Side-chain replacements in a nanobody designed against a Lar family protein

The target is a restriction alleviation protein of the Lar family, from Pseudomonadota.

Target sequence: MAKYQCPVCGFPELREAPYSDGHGSFEICQCCGFQFGVSDNDCNVTFDEWKRVWVARGMPWESSDYLKPAGWNPKEQLKIAGLWDFET

Starting nanobody, numbered sequentially along the chain: QVQLQESGGGLVQAGGSLRLSCTYSGQTGPIIKLGWFRQAPGKERETVATIFTLIPDIQYADAVKGRFTISRDNAKDTVYLEMNSLKPEDTAVYYCASLVVGGGGRLPWNWGQGTQVTVSS

Predicted starting complex, target first:
Amino acid sequence: MAKYQCPVCGFPELREAPYSDGHGSFEICQCCGFQFGVSDNDCNVTFDEWKRVWVARGMPWESSDYLKPAGWNPKEQLKIAGLWDFET
Amino acid sequence: QVQLQESGGGLVQAGGSLRLSCTYSGQTGPIIKLGWFRQAPGKERETVATIFTLIPDIQYADAVKGRFTISRDNAKDTVYLEMNSLKPEDTAVYYCASLVVGGGGRLPWNWGQGTQVTVSS
């Protein structure tokens, strides 16, 4: 029942820790689409780079398999997670 | 289906210049990164230059900094590599690649078929 916060977009309900014992979970974040152990290792994209790309795309809900949570606000999600740094 | 097609390769003397082009089509979602890679005989494929499409980040391999320039033209769905001050060590097959959002986690790069660049002394 433990849930983990996505280090890219702040989504609070990852099913697995992004990394354990040096290995990515291979979970795809429902919200931003980052896949741990793949996007970073195989695609050479950092968490910050993916965040910046996702924000530039308008912070879309990426999953086709899971519904966007009611009342979801991606900017507030980033702010709560301490990941919003686009304004002065 | 995703397609990337390179052109502009050839034989050039050391110190010369070439411009590679790559047109891409059939992408299943937004492209987040485009790149040029190369593989010389007997060596592993290596990154040459990459460009993000939506943020201002560009990366170059140390061996090509100051000599090569990556750029793109969104209107033509084309990415370029301008290669100046070419050296025999730059001889390789050059590949274009794209990284696309959405379900590409198992196959993170989509590759072109490559174009040969040969730099003679």
């Amino acid at each position: 029942m433990a849930k983990y916060q996505c280090p890219v977009c702040g989504f609070p309900e990852l099913r697995e820790a992004p990394y354990s014992d040096g290995h990515g979970s291979f979970e795809i974040c429902q919200c931003c689409g980052f896949q741990f152990g793949v996007s970073d290792n195989d695609c050479n994209v950092t968490f910050d780079e993916w965040k910046r790309v996702w924000v530039a795309r308008g912070m879309p809900w990426e999953s086709s398999d899971y519904l966007k949570p009611a009342g979801w606000n991606p900017k507030e999600q980033l702010k709560i997670a301490g990941l919003w740094d686009f304004e002065t | 289906q995703v397609q990337l097609q390179e052109s502009g390769g050839g034989l050039v003397q050391a110190g010369g210049s070439l411009r590679l082009s790559c047109t891409y089509s059939g992408q299943t979602g937004p492209i987040i990164k485009l790149g040029w890679f190369r593989q010389a005989p007997g060596k592993e494929r290596e990154t040459v230059a990459t460009i993000f499409t939506l943020i201002p980040d560009i990366q170059y391999a140390d061996a090509v900094k100051g000599r090569f320039t990556i750029s793109r033209d969104n209107a033509k769905d084309t990415v370029y590599l301008e290669m100046n001050s070419l050296k025999p060590e730059d001889t390789a097959v050059y590949y274009c690649a794209s990284l696309v959002v959405g379900g590409g986690g198992r196959l993170p790069w989509n590759w072109g078929q490559g174009t040969q660049v040969t730099v003679s002394s």

All structures and binding outcomes described here come from computational prediction, and none from measurement.

The first variant combines Gln59→Ser in the nanobody's CDR2 with Trp109→His in CDR3. Gln59 only grazes the target's Asn44 and Glu49, and Trp109 lies just as lightly against its Asp42 and Cys43. The pair is predicted to be harmless, but brings no gain and is not kept. Ser59 has no lasting contact, while His109 packs against the target's Cys43, so small losses and gains may cancel.

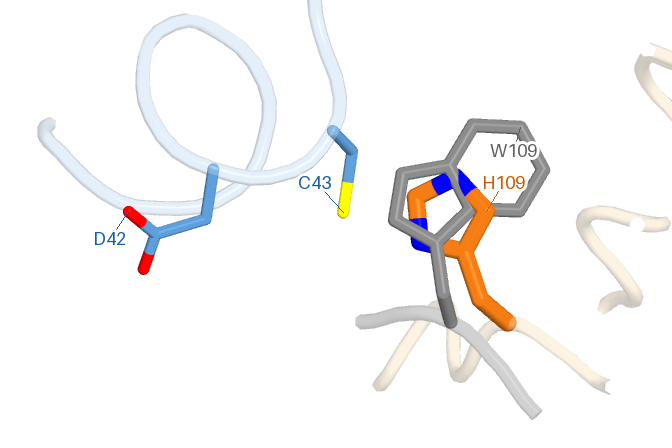
Trp109→His beside the target's Asp42 and Cys43, with the old side chain in gray, the new one in orange and target residues in blue. Throughout, dashed lines are the polar contacts of just the one model drawn; some don't hold up in repeat predictions, and the text doesn't count them.

Ile32→Ser alters a CDR1 residue that rests on Trp50 and Val53 of a target helix. Predicted affinity falls sharply, and the starting design stays in place. No reliable binding pose emerges, probably because a small, polar serine cannot cover the hydrophobic surface that isoleucine buries.

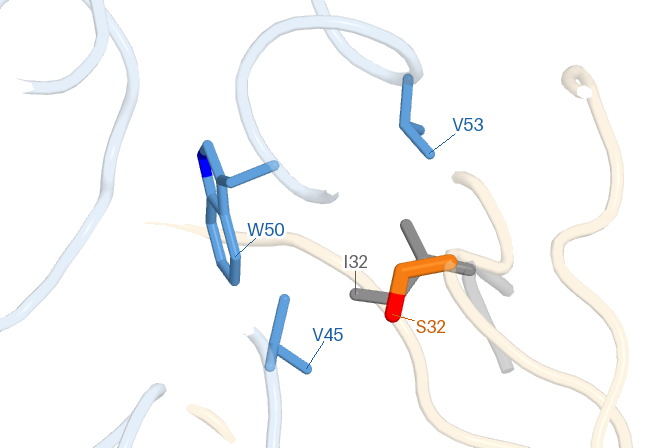
Ile32→Ser with the target's Val45, Trp50 and Val53.

In CDR2, Asp57→Ser replaces a carboxylate that sits close to another, that of the target's Glu49. The modelled interaction gets stronger, and this variant becomes the best design so far. Ser57 forms a hydrogen bond to Glu49, as does the nanobody's Gln59. The likely explanation is that repulsion between like charges gives way to a neutral donor suited to the acid.

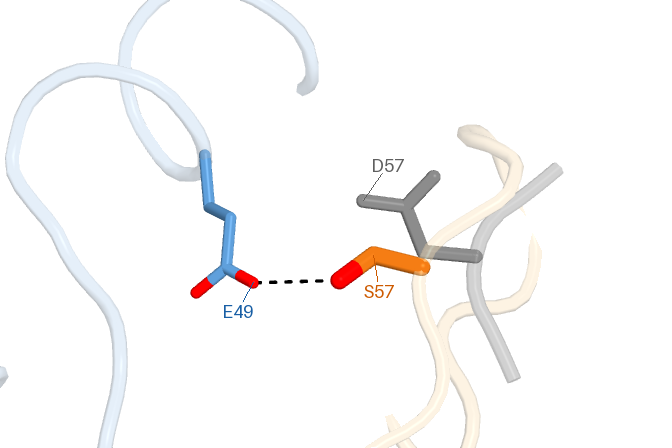
Asp57→Ser next to the target's Glu49.

Leu34→Phe enlarges a CDR1 residue that has no persistent contact with the target. Predicted affinity is essentially unchanged, and leucine is retained. Phenylalanine does not engage the target either, which presumably leaves it little to contribute.

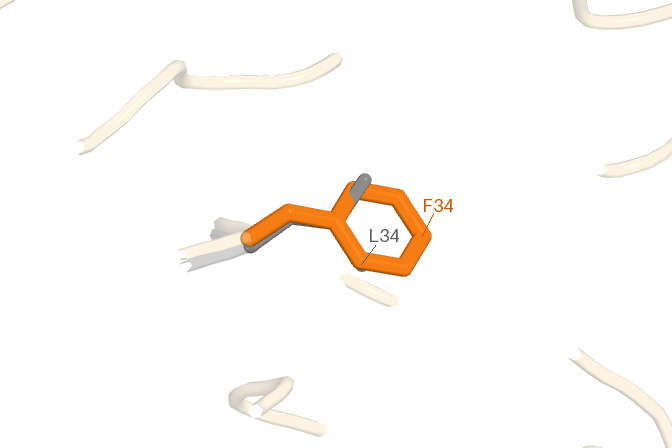
Leu34→Phe, with no target residue near enough to be drawn.

Gly102→Leu adds a side chain at a CDR3 position that is also out of steady contact. The variant performs about as well in silico as the best design so far and is set aside. Leu102 finds no partner on the target, and added hydrophobic bulk is unlikely to help unless it is buried.

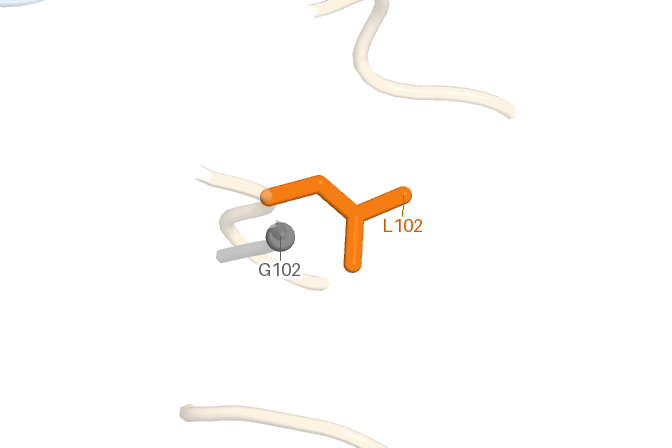
Gly102→Leu, with no target residue within drawing distance.

Phe52→Leu changes the CDR2 ring that lies across the target's Val45, Glu49 and Val53. The replacement is predicted to be very harmful and is discarded. The complex can no longer be modelled with confidence. Since leucine is also hydrophobic, the site seems to need the size or flat face of the ring.

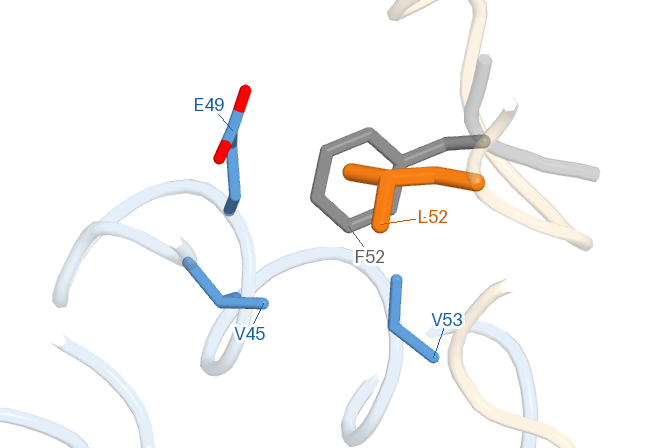
Phe52→Leu among the target's Val45, Glu49 and Val53.

Leu107→Tyr concerns a CDR3 residue that packs against the target's Trp50. The modelled interaction is about as strong as before, so leucine stays. Tyrosine leans on the same tryptophan, suggesting that either side chain can supply this contact.

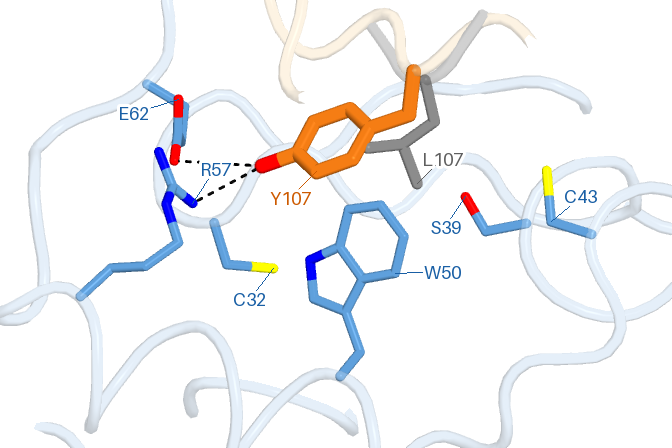
Leu107→Tyr with nearby target residues, including Cys43, Trp50 and Arg57.

Next to it, Arg106→Tyr replaces a residue with no stable hold on the target at this stage. This is predicted to be harmless, without benefit, and is not carried forward. Tyr106 does pack against the target's Val38, but that contact apparently adds too little to matter.

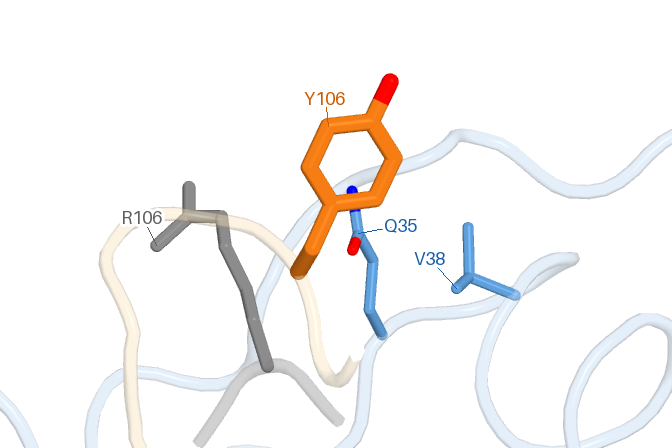
Arg106→Tyr near the target's Gln35 and Val38, with the old nanobody laid onto the new pose.

Pro30→Glu in CDR1 and Gly103→Ser in CDR3 are made together, at positions that do not consistently touch the target. Predicted affinity rises, and both enter the best design so far. Glu30 remains free, while Ser103 brushes the target's Glu62 and Ser64. Elsewhere, the nanobody's Arg106 gains packing on target Gln35, and its Leu107 leaves target Trp50. A shift of CDR3 may underlie the gain, but neither replacement can be credited alone.

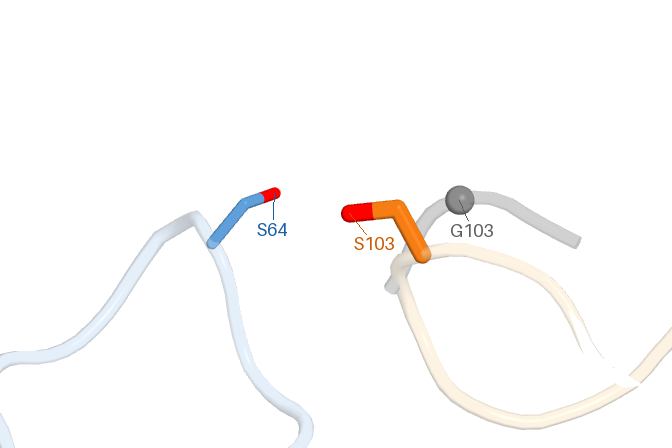
Gly103→Ser beside the target's Ser64.

Phe52→Ile is paired with Ile55→Arg in CDR2. Phe52 covers the target's Val45, Glu49 and Val53, and Ile55 rests against its Glu49, Arg52 and Val53. The variant underperforms severely in silico and is dropped. It yields no trustworthy pose. Loss of the ring could suffice, as with leucine, although a positive charge near the target's Arg52 may also contribute.

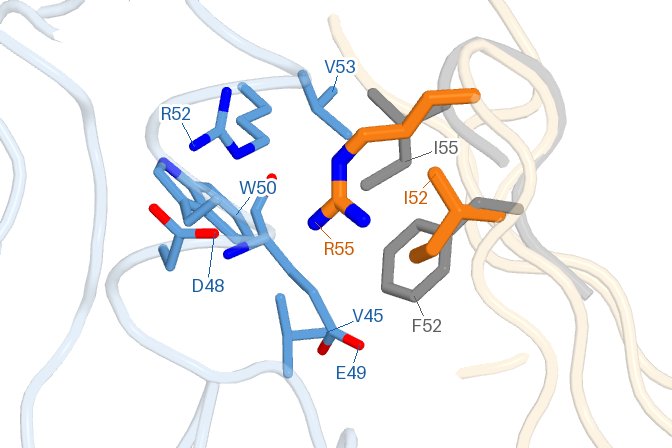
Phe52→Ile and Ile55→Arg near the target's Val45, Glu49, Arg52 and Val53, with the variant laid onto the earlier pose.

Ile32→Leu exchanges the nanobody residue on the target's Trp50 and Val53 for its isomer. The modelled interaction gets weaker, and isoleucine is kept. Leu32 holds the same partners, and the nanobody's Glu30 even gains packing and a salt bridge with target Arg57. However, its Arg106 loses target Gln35, and its Trp109 loses a hydrogen bond to the backbone of target Asp42. The different branching may seat the nanobody less favorably for CDR3.

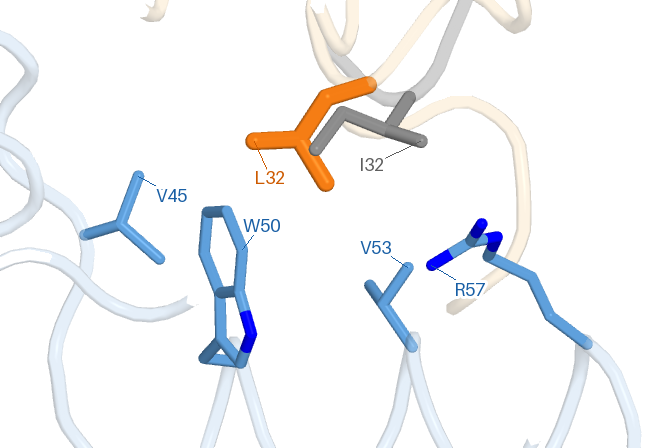
Ile32→Leu with the target's Val45, Trp50, Val53 and Arg57.

Arg106→His revisits the CDR3 arginine, which now packs against the target's Gln35 and Val38. The replacement is predicted to be helpful and joins the best design so far. His106 forms a hydrogen bond to the target's Ser39 and packs on Ser39, Cys43 and Trp50. A compact ring with polar nitrogens seems to suit this partly polar site, which neither arginine nor, in an earlier design, tyrosine engaged in this way.

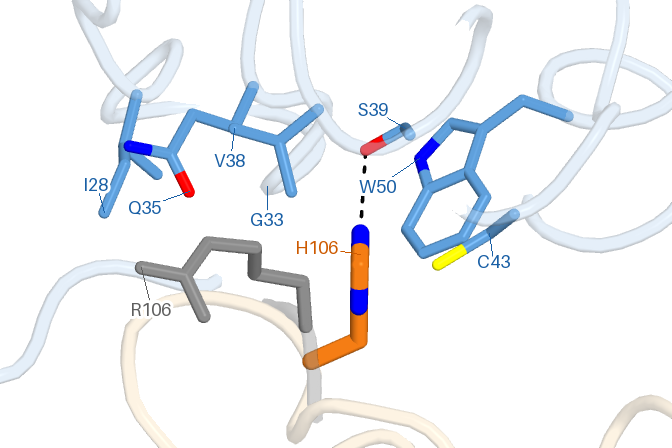
Arg106→His among target residues including Gln35, Val38, Ser39, Cys43 and Trp50.

Phe52→Asp comes with Leu99→Val, altering both the CDR2 ring on the target's Val45, Glu49 and Val53 and a CDR3 residue packed on its Cys43. Predicted affinity falls steeply, and neither is adopted. The binding pose becomes uncertain. Aspartate would put a charge against the valines and near Glu49, which is plausibly damaging enough by itself, so the effect of Val99 remains unknown.

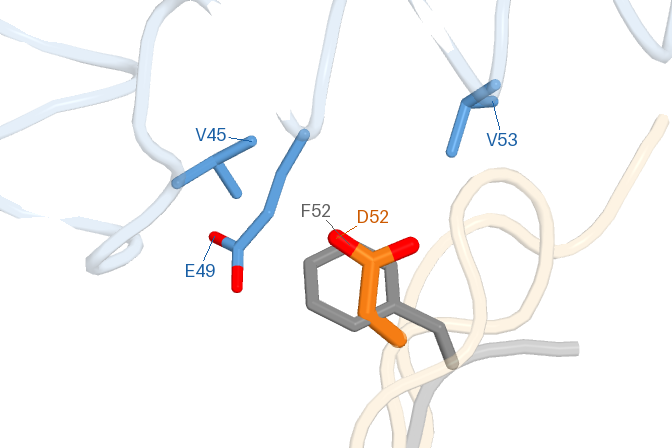
Phe52→Asp facing the target's Val45, Glu49 and Val53, with the variant laid onto the earlier pose.

Leu34→Phe is tried again on the updated nanobody, where Leu34 still has no steady target contact. This time the variant underperforms in silico, and it is rejected. Phe34 likewise stays clear of the target, and the nanobody's Leu54 gains packing on target Ala56. These contacts do not explain the decline.

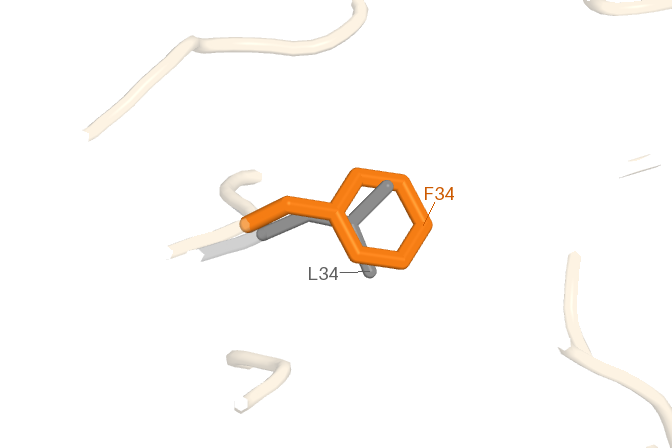
Leu34→Phe in the updated nanobody, with no target residue close enough to show.

Ser103→Gln lengthens a CDR3 side chain that by now forms a hydrogen bond to the target's Ser64. Predicted affinity holds roughly level, and serine remains. Gln103 gives up that bond and merely skims the target's Glu62, so the bond is probably dispensable.

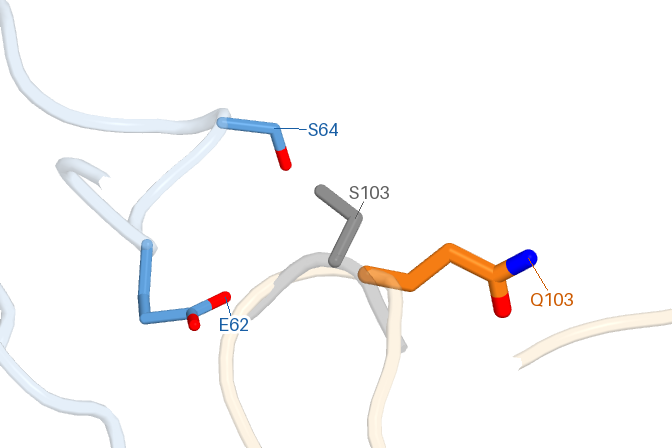
Ser103→Gln beside the target's Glu62 and Ser64.

Gly104→Leu and His106→Glu both lie in CDR3. Gly104 makes a backbone-to-backbone hydrogen bond with the target's Glu62, while His106 bonds to its Ser39 and packs on Ser39, Cys43 and Trp50. Together they are predicted to be harmful, and the best design so far stands. Leu104 packs on target Ile28 in place of the backbone bond, Glu106 has no lasting contact, and the nanobody's Pro108 gains packing on target Cys43. The lost interactions probably outweigh the new ones, though the two replacements cannot be separated.

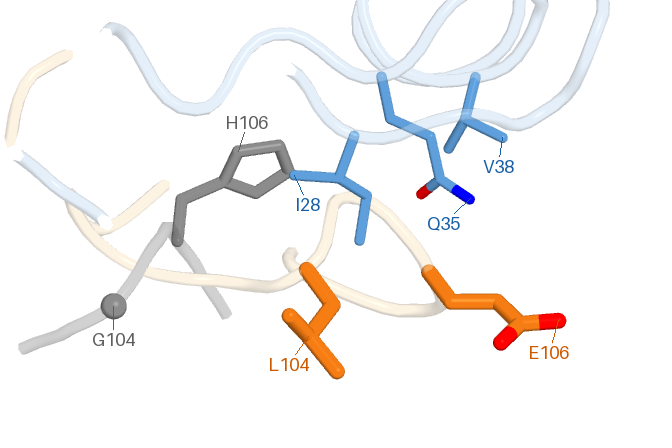
Gly104→Leu and His106→Glu near the target's Ile28, Gln35 and Val38, with the old nanobody laid onto the new pose.

Phe52→Asp is combined with Ser57→Leu in CDR2, where Phe52 packs on the target's Val45, Glu49 and Val53 and Ser57 donates a hydrogen bond to Glu49. The modelled interaction gets much weaker, and the pair is not kept. No dependable pose is found. Leucine cannot supply the serine's bond, but the missing ring, common to every variant at position 52, may be explanation enough.

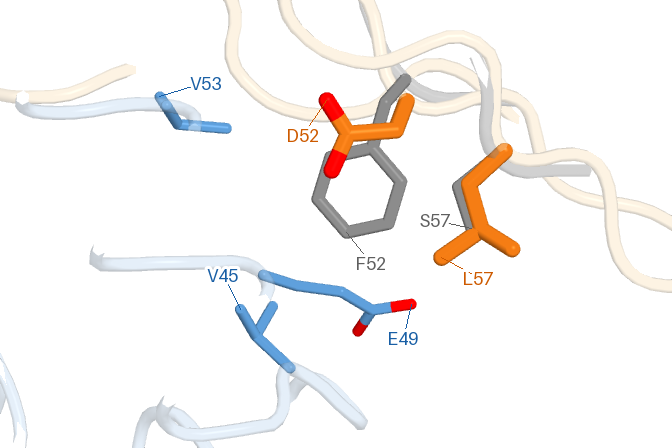
Phe52→Asp and Ser57→Leu with the target's Val45, Glu49 and Val53, the variant laid onto the earlier pose.

The best design overall carries Pro30→Glu, Asp57→Ser, Gly103→Ser and Arg106→His. It far outperforms the starting nanobody in silico, and its interface is predicted with confidence.

Final sequence: QVQLQESGGGLVQAGGSLRLSCTYSGQTGEIIKLGWFRQAPGKERETVATIFTLIPSIQYADAVKGRFTISRDNAKDTVYLEMNSLKPEDTAVYYCASLVVGSGGHLPWNWGQGTQVTVSS

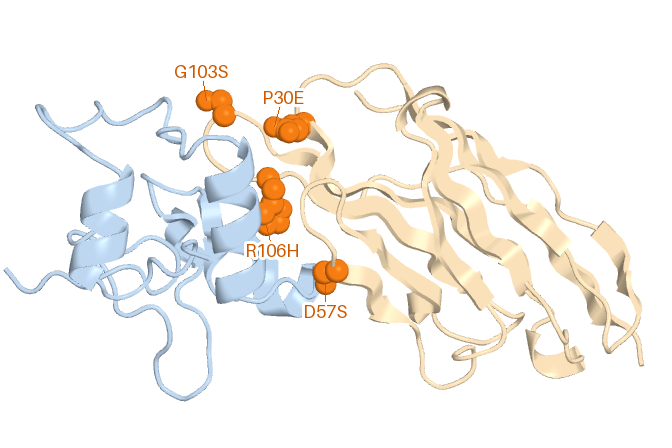
The whole final complex, with the target in pale blue, the nanobody in pale orange and side chains that differ from the start as orange spheres.

The predictions favor a binder that covers the target's Val45, Trp50 and Val53 with well-fitted hydrophobic side chains. Nanobody position 52 appears to need its aromatic ring, and position 32 prefers isoleucine to leucine and, by far, to serine. The nanobody's Leu54, Ile55, Leu99 and Val101 extend this packing, although none was varied alone. Around it, the predictions favor a neutral donor such as Ser57 facing target Glu49, and His106 against target Ser39, Cys43 and Trp50. The nanobody's Lys33, Gly104 and Trp109 add hydrogen bonds to the target backbone, of untested individual worth.

The changes to avoid, by the same predictions, are an acid beside the target's Glu49, smaller or polar residues at nanobody positions 32 and 52, and the joint loss of Gly104 and His106. Extra bulk that does not reach the target, as at nanobody positions 34 and 102, offers no predicted benefit.